Q: What is the target?

A: It is Rv0494, an uncharacterized HTH-type transcriptional regulator from Mycobacterium tuberculosis.

Q: Here is the target: MVEPMNQSSVFQPPDRQRVDERIATTIADAILDGVFPPGSTLPPERDLAERLGVNRTSLRQGLARLQQMGLIEVRHGSGSVVRDPEGLTHPAVVEALVRKLGPDFLVELLEIRAALGPLIGRLAAARSTPEDAEALCAALEVVQQADTAAARQAADLAYFRVLIHSTRNRALGLLYRWVEHAFGGREHALTGAYDDADPVLTDLRAINGAVLAGDPAAAAATVEAYLNASALRMVKSYRDRA

And the starting 63-residue minibinder: SKEEMRRILEGNIARSNRELEIIDGMMEEARDEGKDKEYEFLKKVKRLYERIRERQKKQLRDL

Predicted structure:
Amino acid sequence: MVEPMNQSSVFQPPDRQRVDERIATTIADAILDGVFPPGSTLPPERDLAERLGVNRTSLRQGLARLQQMGLIEVRHGSGSVVRDPEGLTHPAVVEALVRKLGPDFLVELLEIRAALGPLIGRLAAARSTPEDAEALCAALEVVQQADTAAARQAADLAYFRVLIHSTRNRALGLLYRWVEHAFGGREHALTGAYDDADPVLTDLRAINGAVLAGDPAAAAATVEAYLNASALRMVKSYRDRA
Amino acid sequence: SKEEMRRILEGNIARSNRELEIIDGMMEEARDEGKDKEYEFLKKVKRLYERIRERQKKQLRDL
């Protein structure tokens, strides 16, 4: 039995949760690869648990994850029914699709990210408040003080969250977070993009200056330049890890 | 200002030229090492950056 979520559950060992995540990932990949086509039925839970080498409690947790993702409809006793993944928007489904589509999809995702960036810059420069300016400067300082590539990557993401907030466009914020989440499963492969602090800081300072000056065209152009340079660093990092 | 914007755009084009040179270098490495899948991947990356540079050049012309 899974313990109720509370302050104590923060200290639960991550390995138990990883088992049900691994089960869900394994089955999701099989569904997305067509081993279990839409409309088909997964083997009964007992048979499936035996084939996967897991206990039935862990399997049920994995199936519950798949149902939350919209990939299956759980049917007790007779096996769960596989749903059509096309059109699903759950972040975990998108992440699994990204793994399936390979590096070509990474290029396409980077292209979308680069296109959204100039709009973010333009709107932030036009709409940021003095409070936004303070938050942006504080976020930039965190990037400057990051000592590792992983910390710098996290700080860059935090800077962009403040920048997107500054646009006062909730729809744009949601779209950018979707793109950001789509990269989440490849996060470690892309960390190499942040090995060198200098190009990151140089570009973020240029963005920050343009936004604080209230210059939408300059902000768009500087965000574009940064995201293009960052995308190439991500391509190189991915190539080195693939 | 228009002059500041022109300088930024010209800088961005220069950066795109450098980025395309880097991609060309990575493609040569992949070819020399017989990494055919990597080479084809990098060709797609190159096409993306060529499109980016063309859009930047259009922006400069329209300024």

Where do they meet?

A: The binder's two helices cover a mostly helical site, with hydrophobic Val107, Leu232 and Val235 amid charged residues such as Asp104, Glu224 and Arg239. Residues numbered above 100 are the target's, the rest the binder's. All structures and outcomes here come from computed predictions, not measurements.

Q: Glu19 touches target Leu232, Val45 touches Val235, and Leu48 touches Glu111. Does Glu19Leu with Val45Thr and Leu48His bind more tightly or loosely?

A: Far more loosely, by prediction, so the start remains the parent, the design to beat. No reliable pose emerges. Added polarity on helix 2 may be responsible, but no mutation is isolated.

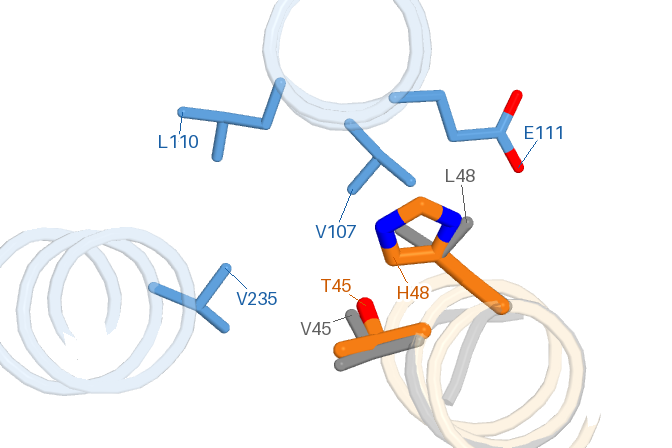
Leu48His and Val45Thr, old side chains gray and new ones orange, with target Val107, Leu110, Glu111 and Val235 in blue. Here and below, any dashes link polar atoms that lie close in one sampled model; the text goes by what most predictions agree on, which may be fewer bonds.

Q: Gly11 has no steady contact, while Asn12 hydrogen-bonds to Ala221's backbone and Gln56 to Glu224. Is Gly11Glu with Asn12Gln and Gln56Phe better, worse or tied?

A: A predicted tie, so the parent stays. Gln12 grazes Ala221 and Ala225, and Phe56 rests against Glu224, perhaps offsetting the lost hydrogen bonds.

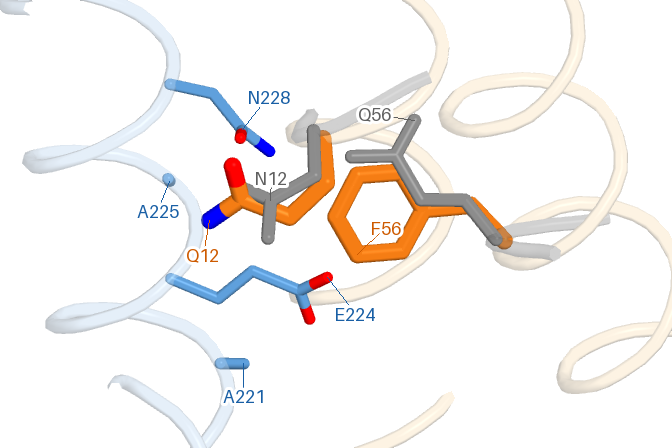
Gln56Phe and Asn12Gln with target Ala221, Glu224, Ala225 and Asn228.

Q: Ile22 lies against Leu232, and Arg55 forms a salt bridge with Glu224. What do Ile22Phe and Arg55Lys do?

A: Predicted binding weakens, and both are dropped. Phe22 reaches Leu232 and Lys236, but Lys55 only brushes Glu224, and Met26, Val45 and Tyr49 lose packing. The broken bridge or crowding by the ring could explain it.

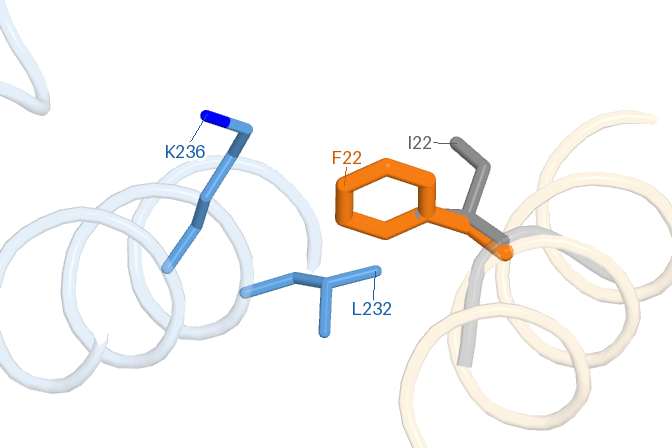
Ile22Phe with target Leu232 and Lys236.

Q: On helix 2, Glu38 packs and pairs with Arg239. Tyr49 touches Asn228 and Leu232 and hydrogen-bonds to their backbones. Is binding tighter or looser with Glu38Asp and Tyr49Phe?

A: Far tighter in the model, making this the parent. Asp38 keeps the salt bridge and Phe49 the packing. Phe41 gains Tyr238 and Arg239, and Arg15 gains Ala225, though Glu29 loses its bridge to Arg239. Burying tyrosine's hydroxyl may cost more than its hydrogen bonds repay, but Asp38 could also contribute.

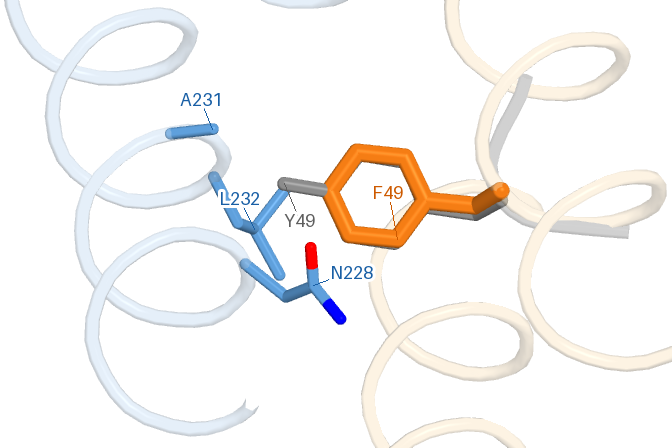
Tyr49Phe with target Asn228, Ala231 and Leu232.

Q: Arg15 pairs with Asp203 and touches Ala225; Phe49 meets Asn228 and Leu232. Better, worse or tied for Arg15Gln with Phe49His?

A: Far worse, as computed, so the parent holds. The binder has no dependable placement, plausibly because it gives up both a salt bridge and a nonpolar ring.

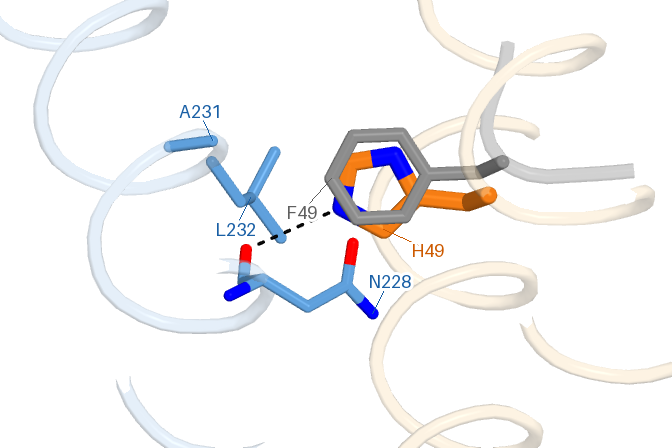
Phe49His with target Asn228, Ala231 and Leu232.

Q: Glu19 touches Leu232, Met26 touches Lys236 and Arg239, Ile52 touches Asn228, and Glu28 has no steady partner. What follows from Glu19Asp, Met26Trp, Glu28Lys and Ile52Val?

A: Predicted binding strengthens, and all four carry forward. Trp26 spans Leu232, Val235, Lys236 and Arg239, while Asp19 and Val52 keep the old contacts. Lys44 gains Val107 and Phe49 gains Ala231, as Arg15 leaves Ala225. The broad indole may help, though its share is unknown.

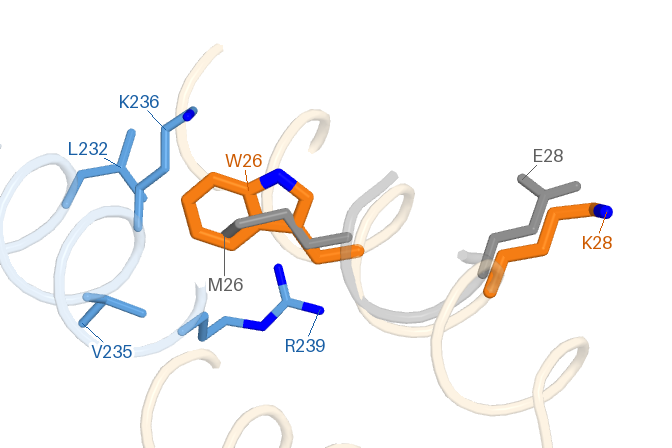
Met26Trp and Glu28Lys with target Leu232, Val235, Lys236 and Arg239.

Q: Leu9 makes no lasting contact, and Phe49 now sits against Asn228, Ala231 and Leu232. Does Leu9Phe with Phe49Thr tighten or loosen binding?

A: It is expected to loosen it greatly and is discarded. The pose becomes uncertain. Small, polar threonine probably cannot fill the ring's space.

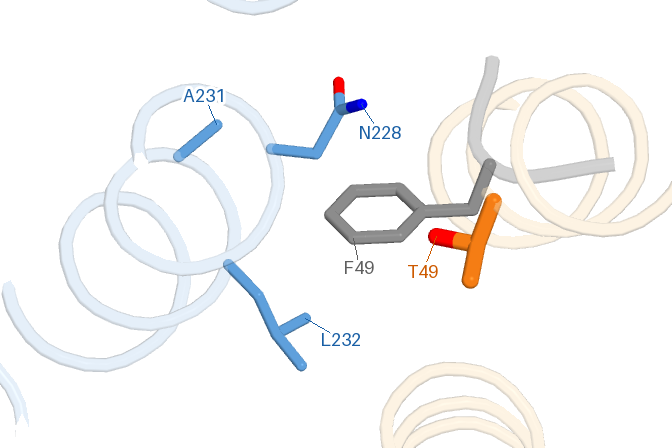
Phe49Thr with target Asn228, Ala231 and Leu232.

Q: Phe41 contacts Pro103, Val107, Val235, Tyr238 and Arg239. Trp26 covers its patch, Val52 touches Asn228, and Ala14 has no steady partner. How would you rate Ala14Glu, Trp26Met, Phe41Ser and Val52Leu?

A: Far worse by prediction, leaving the parent in place. No convincing complex appears. Removing two aromatic side chains likely hollows out the interface.

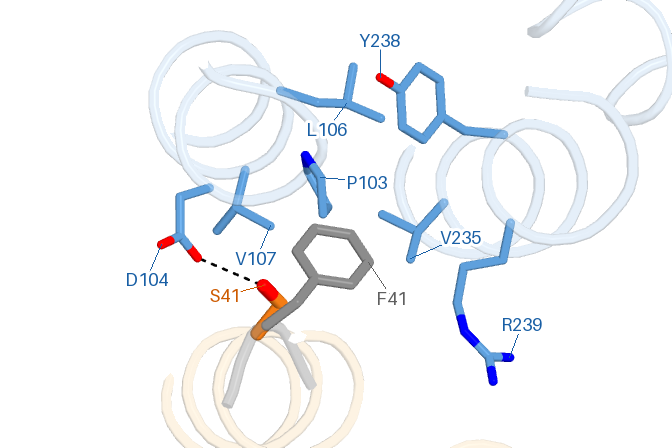
Phe41Ser with target residues including Pro103, Val107, Val235 and Tyr238.

Q: Asp19 and Trp26 share Leu232, with Trp26 extending to Arg239, while Lys37 has no stable contact. What is the effect of Asp19Glu, Trp26Met and Lys37Asp?

A: Predicted binding is about unchanged, and the parent stays. Glu19 adds a hydrogen bond to Asn228, while Met26 touches only Lys236 and Arg239. Tryptophan therefore seems dispensable, at least alongside these mutations.

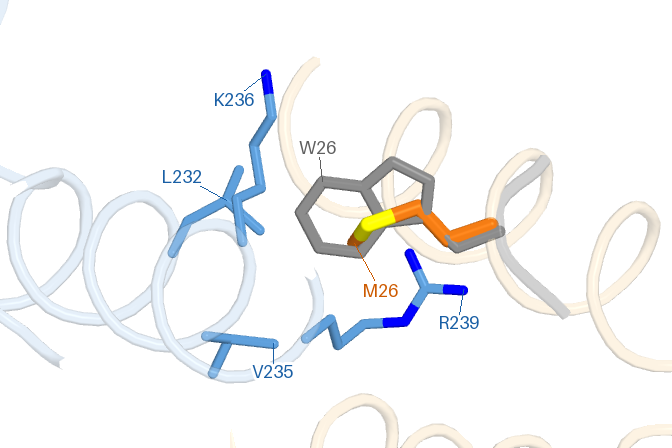
Trp26Met with target Leu232, Val235, Lys236 and Arg239.

Q: Ile23 touches Leu232, Leu42 touches Arg239, and Val45 touches Val235. Lys44 pairs with Asp104 and lies on Val107. Tighter or looser with Ile23Val, Leu42Lys, Lys44Arg and Val45Ile?

A: Much looser in the model, so none is kept. Without a trustworthy pose, contacts cannot explain it. Lys42 might repel Arg239, or the conservative swaps might spoil a close fit.

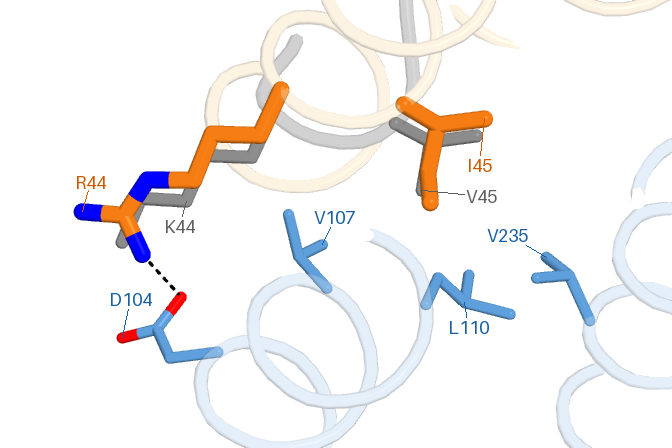
Lys44Arg and Val45Ile with target Asp104, Val107, Leu110 and Val235.

Q: Asn12 bonds to Ala221's backbone, Asp19 touches Leu232, and Lys44 bridges to Asp104. Is Asn12Leu with Asp19Met and Lys44Thr better, worse or tied?

A: Computed to be far worse, and set aside. Leu12 touches Ala221, Met19 touches Leu232 and Thr44 touches Val107, but the hydrogen bond and salt bridge vanish. Packing apparently cannot replace them here.

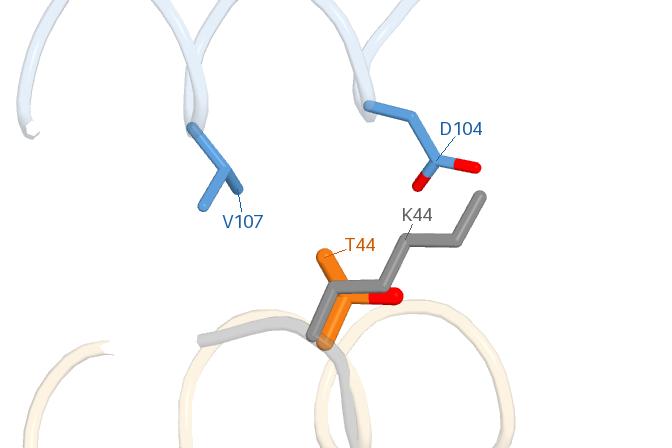
Lys44Thr with target Asp104 and Val107.

Q: Neither Glu33 nor Asp36 steadily contacts the target. What do Glu33Ala and Asp36Lys change?

A: Essentially nothing in predicted binding, so the parent remains. Both stay off the interface, which probably explains the tie, although Arg51 loses its bridge to Glu111.

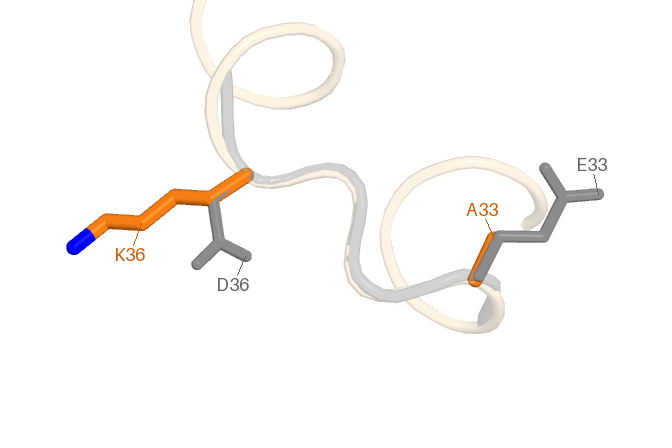
Glu33Ala and Asp36Lys, with no target residue near enough to draw.

Q: Trp26 covers Leu232, Val235, Lys236 and Arg239, and Gln59 grazes Glu224. Does Trp26Glu with Gln59Lys bind more tightly or loosely?

A: Far more loosely, the prediction says, and both are dropped. Glu26 pairs with Arg239 and Lys59 with Glu224, yet Ile22 and Phe41 lose packing and Arg15 nears the like-charged Arg233. The new bridges seem poor compensation for lost hydrophobic cover.

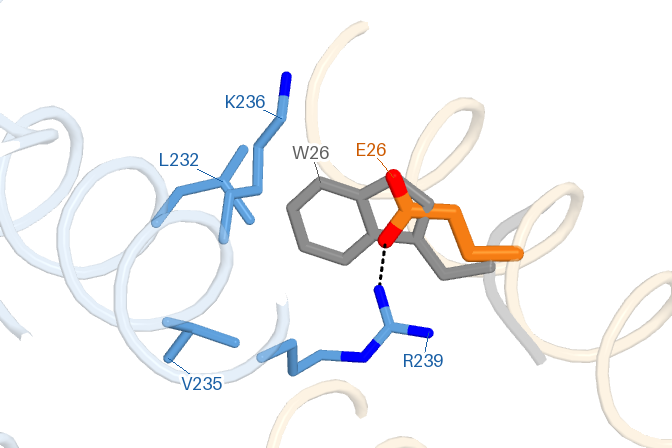
Trp26Glu with target Leu232, Val235, Lys236 and Arg239.

Q: Asp19, Trp26 and Phe49 all touch Leu232. Better, worse or tied for the reversions Asp19Glu, Trp26Met and Phe49Tyr?

A: Far worse in the model, so the parent stands. Tyr49 regains its backbone hydrogen bonds but loses Ala231, and Met26, Phe41 and Lys44 cover less. Since the other two reversions tie when accompanied by Lys37Asp, the hydroxyl is the likely cause.

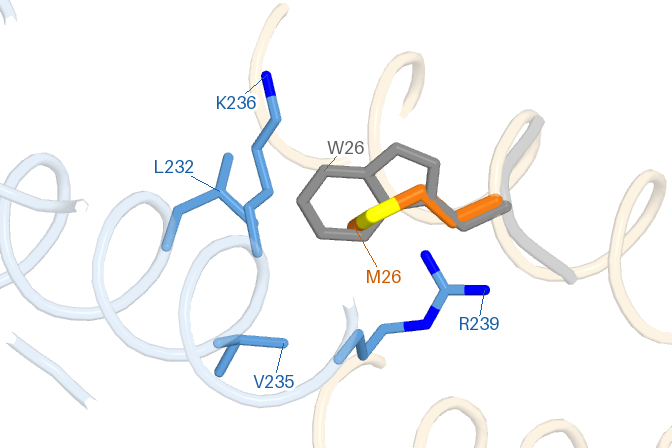
Trp26Met beside target Leu232, Val235, Lys236 and Arg239.

Q: Glu4 sits near the like-charged Asp215 in a target loop, Glu50 has no steady contact, and Gln59 skims Glu224. What comes of Glu4Lys, Glu50Gln and Gln59Asn?

A: Predicted binding strengthens slightly, giving a new parent. Lys4 forms a salt bridge with Asp215, while Gln50 and Asn59 have no lasting partners. Turning repulsion into attraction is a plausible reason, though it is not isolated.

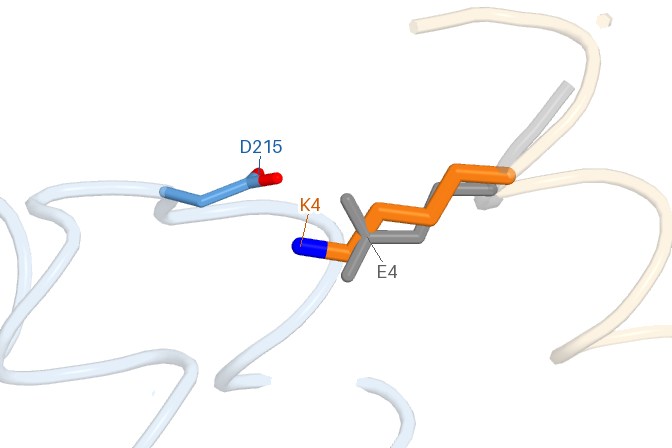
Glu4Lys with target Asp215.

Q: Which design is best overall?

A: That one, predicted to bind far better than the start. It carries Glu4Lys, Glu19Asp, Met26Trp, Glu28Lys, Glu38Asp, Tyr49Phe, Glu50Gln, Ile52Val and Gln59Asn: SKEKMRRILEGNIARSNRDLEIIDGWMKEARDEGKDKDYEFLKKVKRLFQRVRERQKKNLRDL

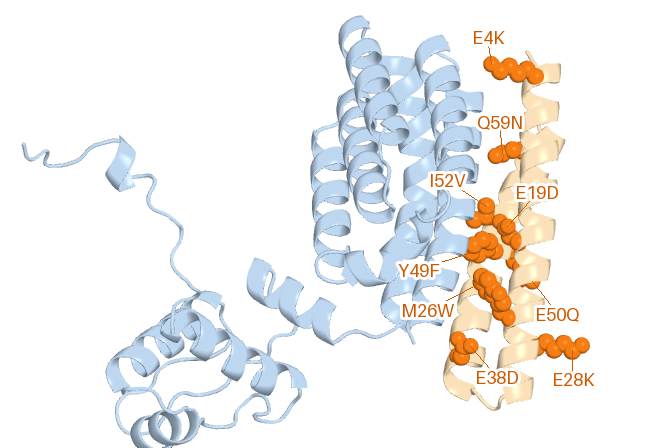
The final complex, target pale blue and binder pale orange, with mutated side chains as orange spheres.

Q: What does this target want from a binder?

A: The predictions favor a hydrophobic center. The clearest preference is phenylalanine at binder position 49, against target Ala231 and Leu232. With less certainty, they favor phenylalanine at 41, tryptophan or methionine at 26, and retaining Ile22, Ile23, Leu42, Val45 and Leu48.

Around that center they favor matched polar partners: Lys4 with Asp215, Asn12 with Ala221's backbone, Arg15 with Asp203, Asp38 with Arg239, Lys44 with Asp104 and Arg55 with Glu224, although none is tested alone. They argue against tyrosine, histidine or threonine at 49, serine at 41 and glutamate at 26, and more generally against trading central nonpolar packing for extra hydrogen bonds or salt bridges.